# Questions on a minibinder for a periplasmic heavy metal sensor

The target is a bacterial periplasmic heavy metal sensor, possibly one domain of the full protein.

Target sequence: MQQQRTIGLKPEQRTTITRAIQEFQTKVLDLQWQMQDETQRLTELLDKPAVDQTAALAQIDKLLAVERDVKRAHIGLLIQIKNNLTADQQARLRQVSSP

Starting binder, the first parent: SKLRELLSAPINIIQIYITNGIILLILFGDPEEAKKNVKEGMKEQREFVKKLIKKYGLEDEEDEIMKDVDKYLEEIEKEFDKFIEEIEEEEEQ

Folding the sequences together gives this model.
């Protein structure tokens, strides 16, 4: 009944999961810079005295594409973690999350 | 403007590191590793803001900006530490 072995991760599983998290964090940092660049472009369009709505909405679509990429990277990380766990480890996770 | 502020909401580096800290806590059961990940996120968030300050030539305002950033990050760290404390209390029951 030891809490430290609730899931029973092996050292190589810990290393793999940690590496996946670090790679995801690096990717999100790069995407955040893309987001900043696209946000600046939208700001420039909106600061004009007569705002071109077609151009502004197209720029919003670029911002949404970056947000989509962040969400896809996040879900991809969760899938990588899940697929690194054995069926028994996944079952133990469900027990911990259930009242 | 309000529009600029809303569109700057994608500054979410610390939120990513918080989520991953929770993953580390749940999977590894290691509060110190989770806290370390949050502290790394705070460092990355501060560096990102400092680079933005330089990019936009806002160095004259840097002290005021970083004061607000640090206040925000300290609040987040306190909430994360409280979350860990609550989980540790539940384990005692």
């Amino acid at each position: 009944m030891q809490q430290q072995r609730t899931i029973g991760l092996k050292p190589e599983q810990r290393t793999t999961i940690t590496r996946a998290i670090q790679e995801f964090q690096t990717k999100v940092l790069d995407l955040q810079w893309q987001m900043q660049d696209e946000t600046q472009r939208l700001t420039e369009l909106l600061d004009k005295p007569a705002v071109d709505q077609t151009a502004a909405l197209a720029q919003i679509d670029k911002l949404l594409a970056v947000e989509r990429d962040v969400k896809r990277a996040h879900i991809g990380l969760l899938i990588q973690i899940k697929n690194n766990l054995t069926a028994d480890q996944q079952a133990r996770l469900r027990q911990v999350s259930s009242p | 403007s309000k529009l600029r502020e809303l569109l700057s909401a994608p500054i979410n580096i610390i939120q990513i590191y918080i989520t991953n800290g929770i993953i580390l806590l749940i999977l590894f059961g290691d509060p110190e590793e989770a806290k370390k990940n949050v502290k790394e996120g705070m460092k990355e968030q501060r560096e990102f803001v400092k680079k933005l300050i330089k990019k936009y030539g806002l160095e004259d305002e840097e002290d005021e900006i970083m004061k607000d950033v640090d206040k925000y990050l300290e609040e987040i760290e306190k909430e994360f530490d409280k979350f860990i404390e609550e989980i540790e209390e539940e384990e005692e029951q």

Every structure and binding effect described here is a computed estimate, not a measurement, and would need experimental confirmation.

## Helix 2 of the binder and the hydrophobic patch around I17, I21 and F24

Q: Predict the direction in which N20D, in helix 2 of the binder, shifts affinity for the target.

A: Downward; predicted affinity drops, so the parent stays. In the parent, the binder's N20 packs against the target's I21, F24 and Q25 and hydrogen-bonds to Q25. D20 keeps every one of these contacts in the model, so they don't explain the loss. One possible reason is the new negative charge, which sits poorly beside hydrophobic I21 and F24.

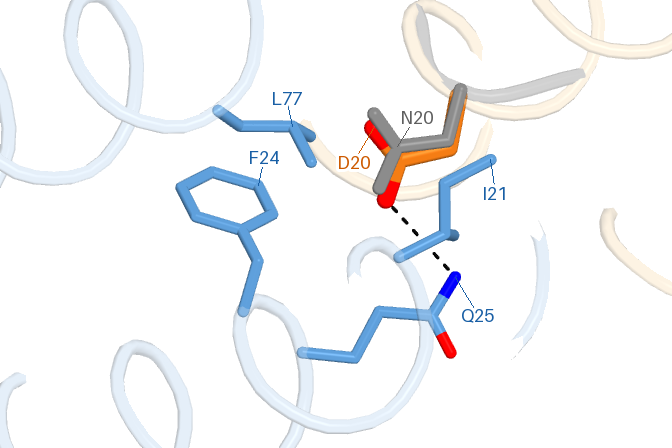
Close-up of N20D, with the old side chain in gray, the new one in orange and the target's I21, F24, Q25 and L77 in blue. In every panel, a dashed line is a polar contact in that particular model; a bond that most other predictions lack is treated as absent in the text.

Q: Does the mutant carrying L7N in helix 1 and F28D in helix 2 lose affinity for the target?

A: Yes, some affinity is predicted to be lost, and the parent is kept. The binder's L7 has no steady contact with the target, and neither does N7. F28 packs on the target's L9, R14 and I17, whereas D28 holds only R14, now through a salt bridge. The binder's D30 also forms a salt bridge with R14, and its L27 gains a contact with L9. The likely reason for the drop is that a small charged side chain can't replace the hydrophobic cover F28 gives L9 and I17, though the two mutations aren't separated.

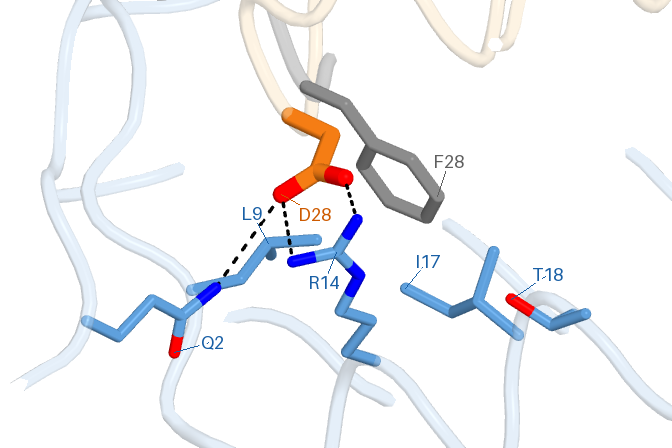
Close-up of F28D, with the target's Q2, L9, R14, I17 and T18.

Q: How is the thermodynamic favourability of binding affected by L27E, near the end of helix 2?

A: It is predicted to go down, by a large margin, so the parent is unchanged. The binder's L27 packs on the target's I17 and L93, two hydrophobic residues. With E27 the model can't place the side chain confidently, so no replacement contacts can be read. The natural inference is that a negative charge is a poor match for a greasy pocket.

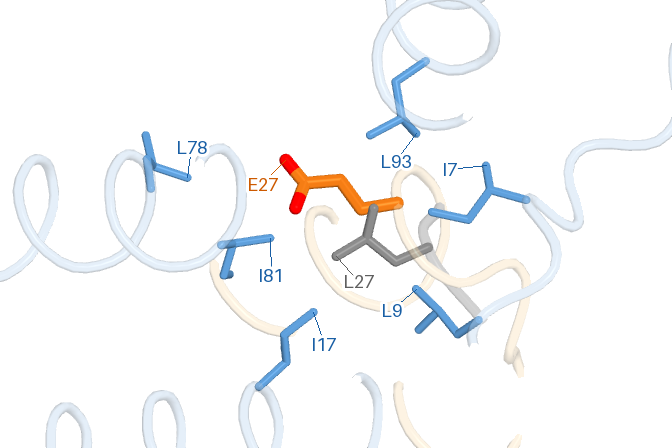
Close-up of L27E, with the target's I7, L9, I17, L78, I81 and L93.

Q: Predict the consequence for target engagement of combining A9L, in the loop before helix 2, with I16Y, in helix 2.

A: Probably stronger engagement; both mutations are carried forward in a new parent. The binder's A9 has no steady contact, and L9 manages only a marginal one with the target's Q32 and Q36. The change at 16 is more visible: I16 packs on the target's F24 and V28, while Y16 keeps both and adds V70 and H74. The binder's N20 gives up its contact with F24. The larger aromatic side chain probably helps by covering more of the target, but A9L may contribute too.

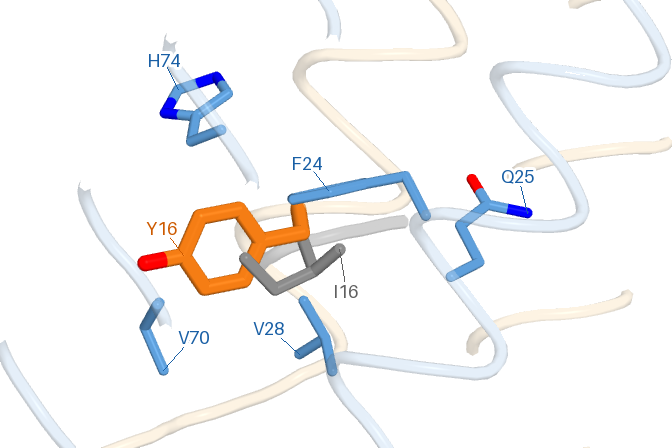
Close-up of I16Y, with the target's F24, Q25, V28, V70 and H74.

## Helix 3 of the binder and the stretch from L29 to Q36

Q: Is the mutant with E44S and F48D, both in helix 3, worse at binding the target than the parent?

A: Yes, it is predicted to be far worse, and the parent stays. In the parent, the binder's E44 packs on the target's L29, and F48 packs on Q32 and W33. Neither S44 nor D48 is placed with confidence, so the new contacts are unknown. Swapping an aromatic ring for a charge beside W33 is a plausible cause, but this mutant can't divide the blame between the two positions.

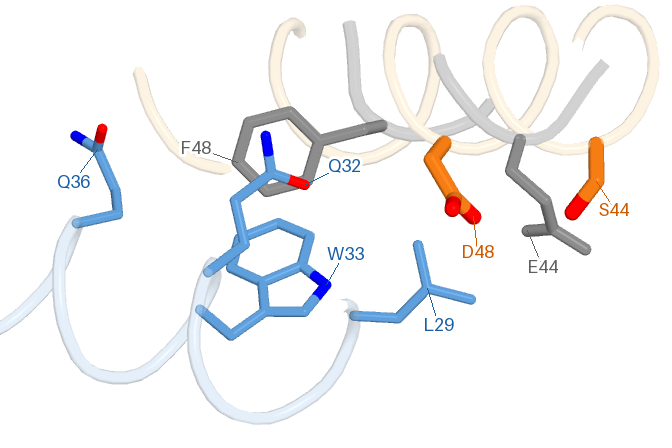
Close-up of F48D and E44S, the mutant laid onto the earlier design's pose, with the target's L29, Q32, W33 and Q36.

Q: True or false: F48I in helix 3, together with E91D in helix 4, would boost the binder's affinity for the target.

A: False; predicted affinity goes down sharply, and the parent is retained. The binder's F48 packs on the target's Q32 and W33. I48 stays on W33 and picks up L29 but leaves Q32. At the other site, E91 packs on the target's R5, and D91 forms a salt bridge with it. I48 is still hydrophobic, so the loss may reflect its smaller size and missing aromatic ring, with a share from E91D not excluded.

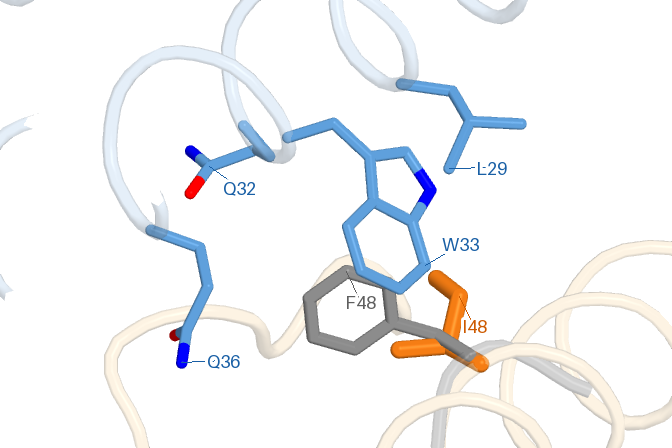
Close-up of F48I, with the target's L29, Q32, W33 and Q36.

Q: Predict the direction in which E44R, in helix 3, shifts affinity for the target.

A: Neither direction; affinity is predicted to stay about level, and the parent is kept. The binder's E44 packs on the target's L29, and so does R44, even though the charge is reversed. The neighboring Q45 of the binder gains a hydrogen bond to the target's Q32, with no clear benefit. Since L29 is uncharged, the sign of the charge at 44 may matter little.

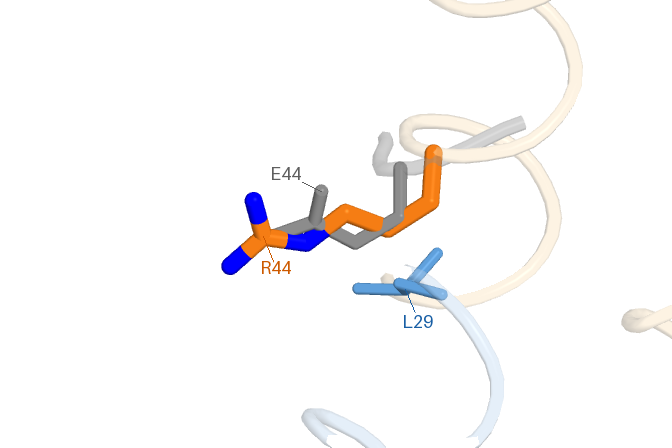
Close-up of E44R, with the target's L29.

## The start of helix 2, and the polar edge at D37

Q: Does the mutant with I13Y, early in helix 2, and D30Y, in the loop after it, lose affinity for the target?

A: Yes, a large loss is predicted, and the parent stays. The binder's I13 packs on the target's L29 and Q32; Y13 keeps Q32, drops L29 and adds V28 and V70. Residue 30 only grazes the target's R14 before and after. Nearby, the binder's L6 gains T39, while the P10 backbone and Q45 each gain a hydrogen bond to Q32. Against that, the binder's I11 loses its contact with V70 and its backbone hydrogen bond to Q32. Y13 may be bulky enough to displace I11, but the two mutations can't be told apart.

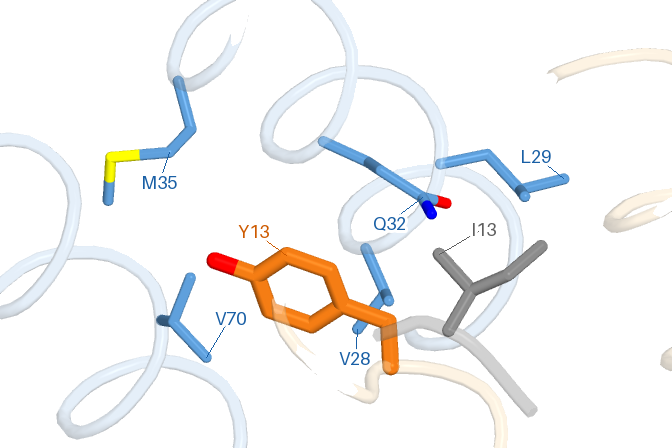
Close-up of I13Y, with the target's V28, L29, Q32, M35 and V70.

Q: How is the thermodynamic favourability of binding affected by E33L and K55R, both in helix 3?

A: It is predicted to go up, and both mutations enter the new parent. Residue 33 of the binder has no steady contact with the target as either E or L. K55 makes a salt bridge with the target's D37; R55 keeps it and also packs on W33. The I11 backbone loses its hydrogen bond to Q32. R55's extra contact beside a retained charge pair is a reasonable explanation, though E33L could act indirectly.

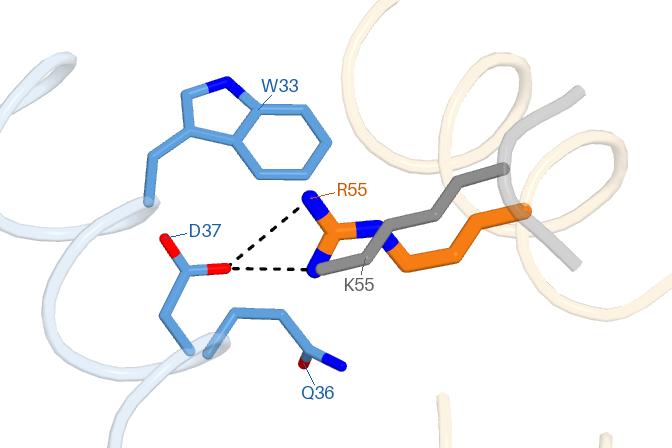
Close-up of K55R, with the target's W33, Q36 and D37.

Q: Predict the consequence of I13V, early in helix 2, for target engagement.

A: Probably stronger engagement, and V13 joins the new parent. The binder's I13 packs on the target's V28, L29 and Q32, and V13 keeps only V28 and Q32. Fewer contacts don't explain a gain. It may be that the slightly smaller hydrophobic side chain simply fits this spot with less crowding.

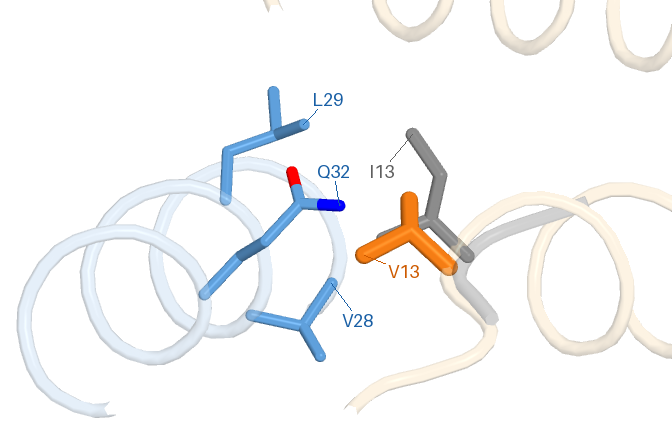
Close-up of I13V, with the target's V28, L29 and Q32.

## The middle of helix 2, its partner N37 and the P10 loop

Q: Is the mutant with Y16I in helix 2 and N37Q in helix 3 worse at binding the target than the parent?

A: Yes, it is predicted to be far worse, so the parent is unchanged. The binder's Y16 packs on the target's F24, V28, V70 and H74, and I16 retains only V28. N37 hydrogen-bonds to the target's Q25, while Q37 merely grazes it. The binder's V13 also loses V28 and Q32, and its I11 trades L31 for Q32, with a backbone hydrogen bond there. L27 gains I81. The lost aromatic cover at 16 is a likely factor, but the lost hydrogen bond at 37 may matter as well.

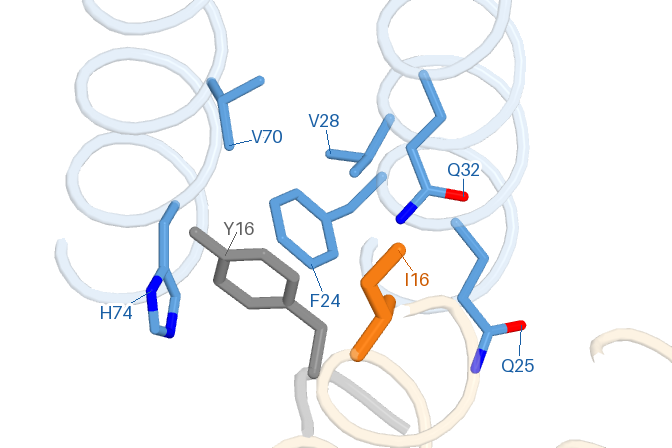
Close-up of Y16I, with the target's F24, Q25, V28, Q32, V70 and H74.

Q: True or false: N20G in helix 2, with E61L in a loop, would boost the binder's affinity for the target.

A: False; predicted affinity falls steeply, and the parent remains. The binder's N20 packs on the target's I21 and hydrogen-bonds to Q25. G20 leaves only faint contact with either. Residue 61 has no steady contact before or after. Elsewhere in the binder, I23 gains I21, but P10 loses M35 and I11 loses both L31 and M35. Glycine has no side chain to make the hydrogen bond, which probably contributes, although E61L came along with it.

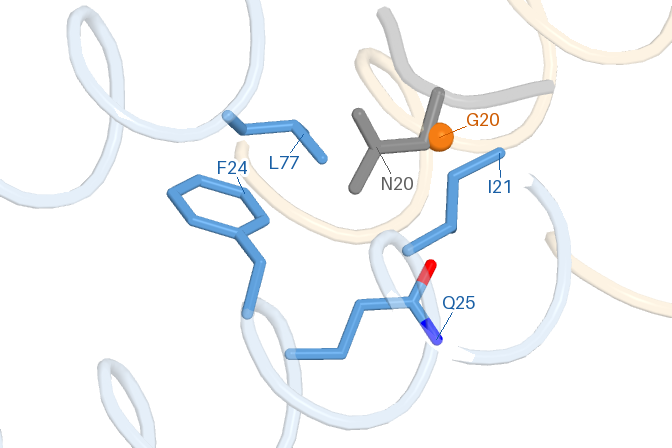
Close-up of N20G, with the target's I21, F24, Q25 and L77.

Q: Predict the direction in which P10F, in the loop, and Y17R, in helix 2, together shift affinity for the target.

A: Downward; predicted affinity drops a long way, and the parent stays. The binder's P10 packs on the target's M35, while F10 loses it and only skims Q32. Y17 packs on the target's Q25, and R17 still does. The binder's Y16 also loses V28. The larger ring at 10 apparently doesn't fit where proline did, but Y17R may share the blame.

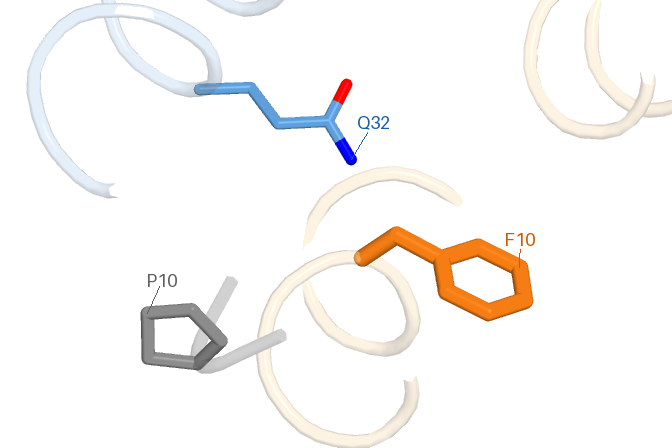
Close-up of P10F, the old binder laid onto the new pose, with the target's Q32.

## Helix 4, then back to F28 and the W33 side

Q: Does the D63E mutant, changed in helix 4, lose affinity for the target?

A: No, affinity is predicted to be about preserved, and the parent is kept. Neither D63 nor E63 of the binder has a steady contact with the target. Both side chains carry the same negative charge, so little change is unsurprising.

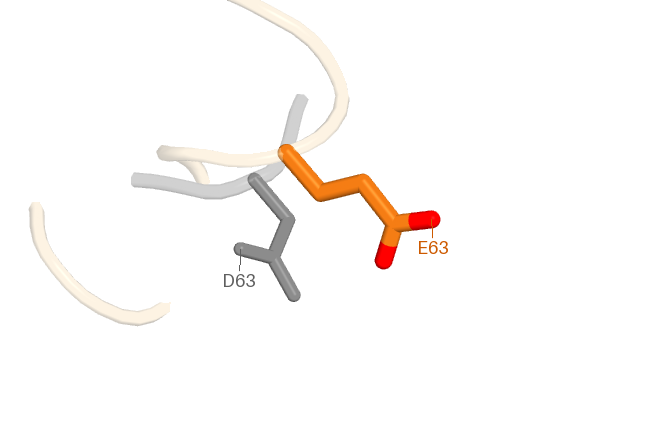
Close-up of D63E, with no target residue close enough to be drawn.

Q: How is the thermodynamic favourability of binding affected by F28M in helix 2 and K51Y in helix 3?

A: It is predicted to go down, and the parent holds. The binder's M28 keeps F28's contacts with the target's L9, R14 and I17, and adds T18 and a backbone hydrogen bond to R14. Y51 packs on W33, as K51 does. Meanwhile the binder's L52 and R55 both lose W33, I11 gains Q32 and L27 gains I7. Y51 may crowd its neighbors off W33, but the loss of the aromatic ring at 28 is an equally open explanation.

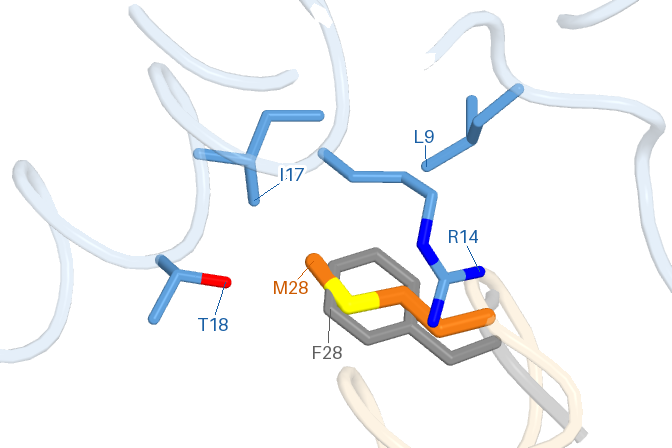
Close-up of F28M, with the target's L9, R14, I17 and T18.

Q: Predict the consequence of F48Q, in helix 3, for target engagement.

A: Probably much weaker engagement, so the parent stands. The binder's F48 packs on the target's Q32, W33 and Q36. Q48 packs on L29 and W33 and hydrogen-bonds to W33. Around it, the binder's P10 gains Q36 and I11 gains Q32 and W33, but I11 loses L31 and M35, and V13 loses V28. This mutation stands alone, so the effect belongs to position 48: a polar side chain, even with a hydrogen bond, seems a poor substitute for the aromatic ring.

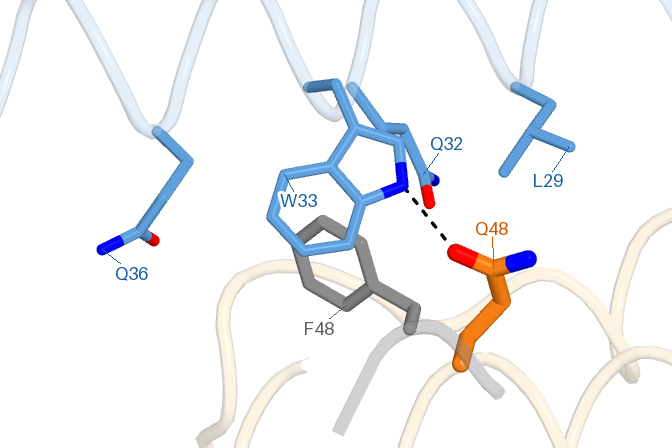
Close-up of F48Q, with the target's L29, Q32, W33 and Q36.

## The whole interface

Q: Which design is the overall best?

A: It is the parent carrying A9L, I13V, I16Y, E33L and K55R, predicted to bind far better than the starting design.

Final sequence: SKLRELLSLPINVIQYYITNGIILLILFGDPELAKKNVKEGMKEQREFVKKLIKRYGLEDEEDEIMKDVDKYLEEIEKEFDKFIEEIEEEEEQ

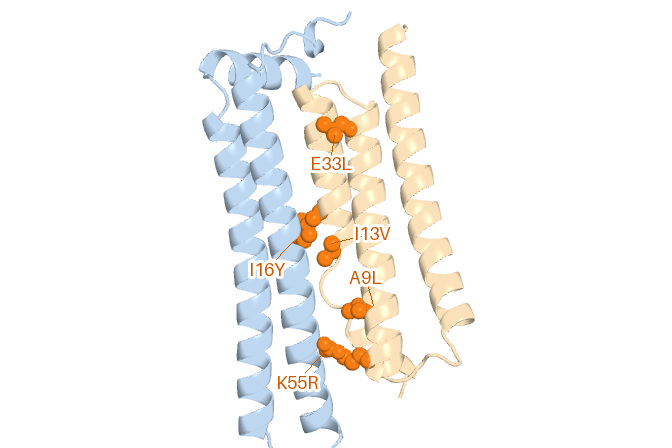
The whole final complex, target in pale blue and binder in pale orange, with the side chains that differ from the start as orange spheres.

Q: What does this target want from a binder?

A: The predictions favor an aromatic side chain at 48, over Q32, W33 and Q36 of the target: isoleucine, glutamine and aspartate all fare far worse there, though only glutamine was tried alone. They also favor a hydrophobic residue at 27, facing I17 and L93, and probably phenylalanine at 28, tyrosine at 16 and proline at 10, where the evidence comes from paired mutations. Position 13 appears to want a compact hydrophobic side chain, with valine preferred to isoleucine. At 20, asparagine is favored beside I21 and Q25, over both aspartate and glycine. Arginine at 55 looks useful near W33 and D37, with some doubt because E33L arrived with it. Positions 44 and 63 seem tolerant of the single changes tried. What to avoid is acidic side chains against the hydrophobic patches, and trading aromatic cover for a lone polar contact.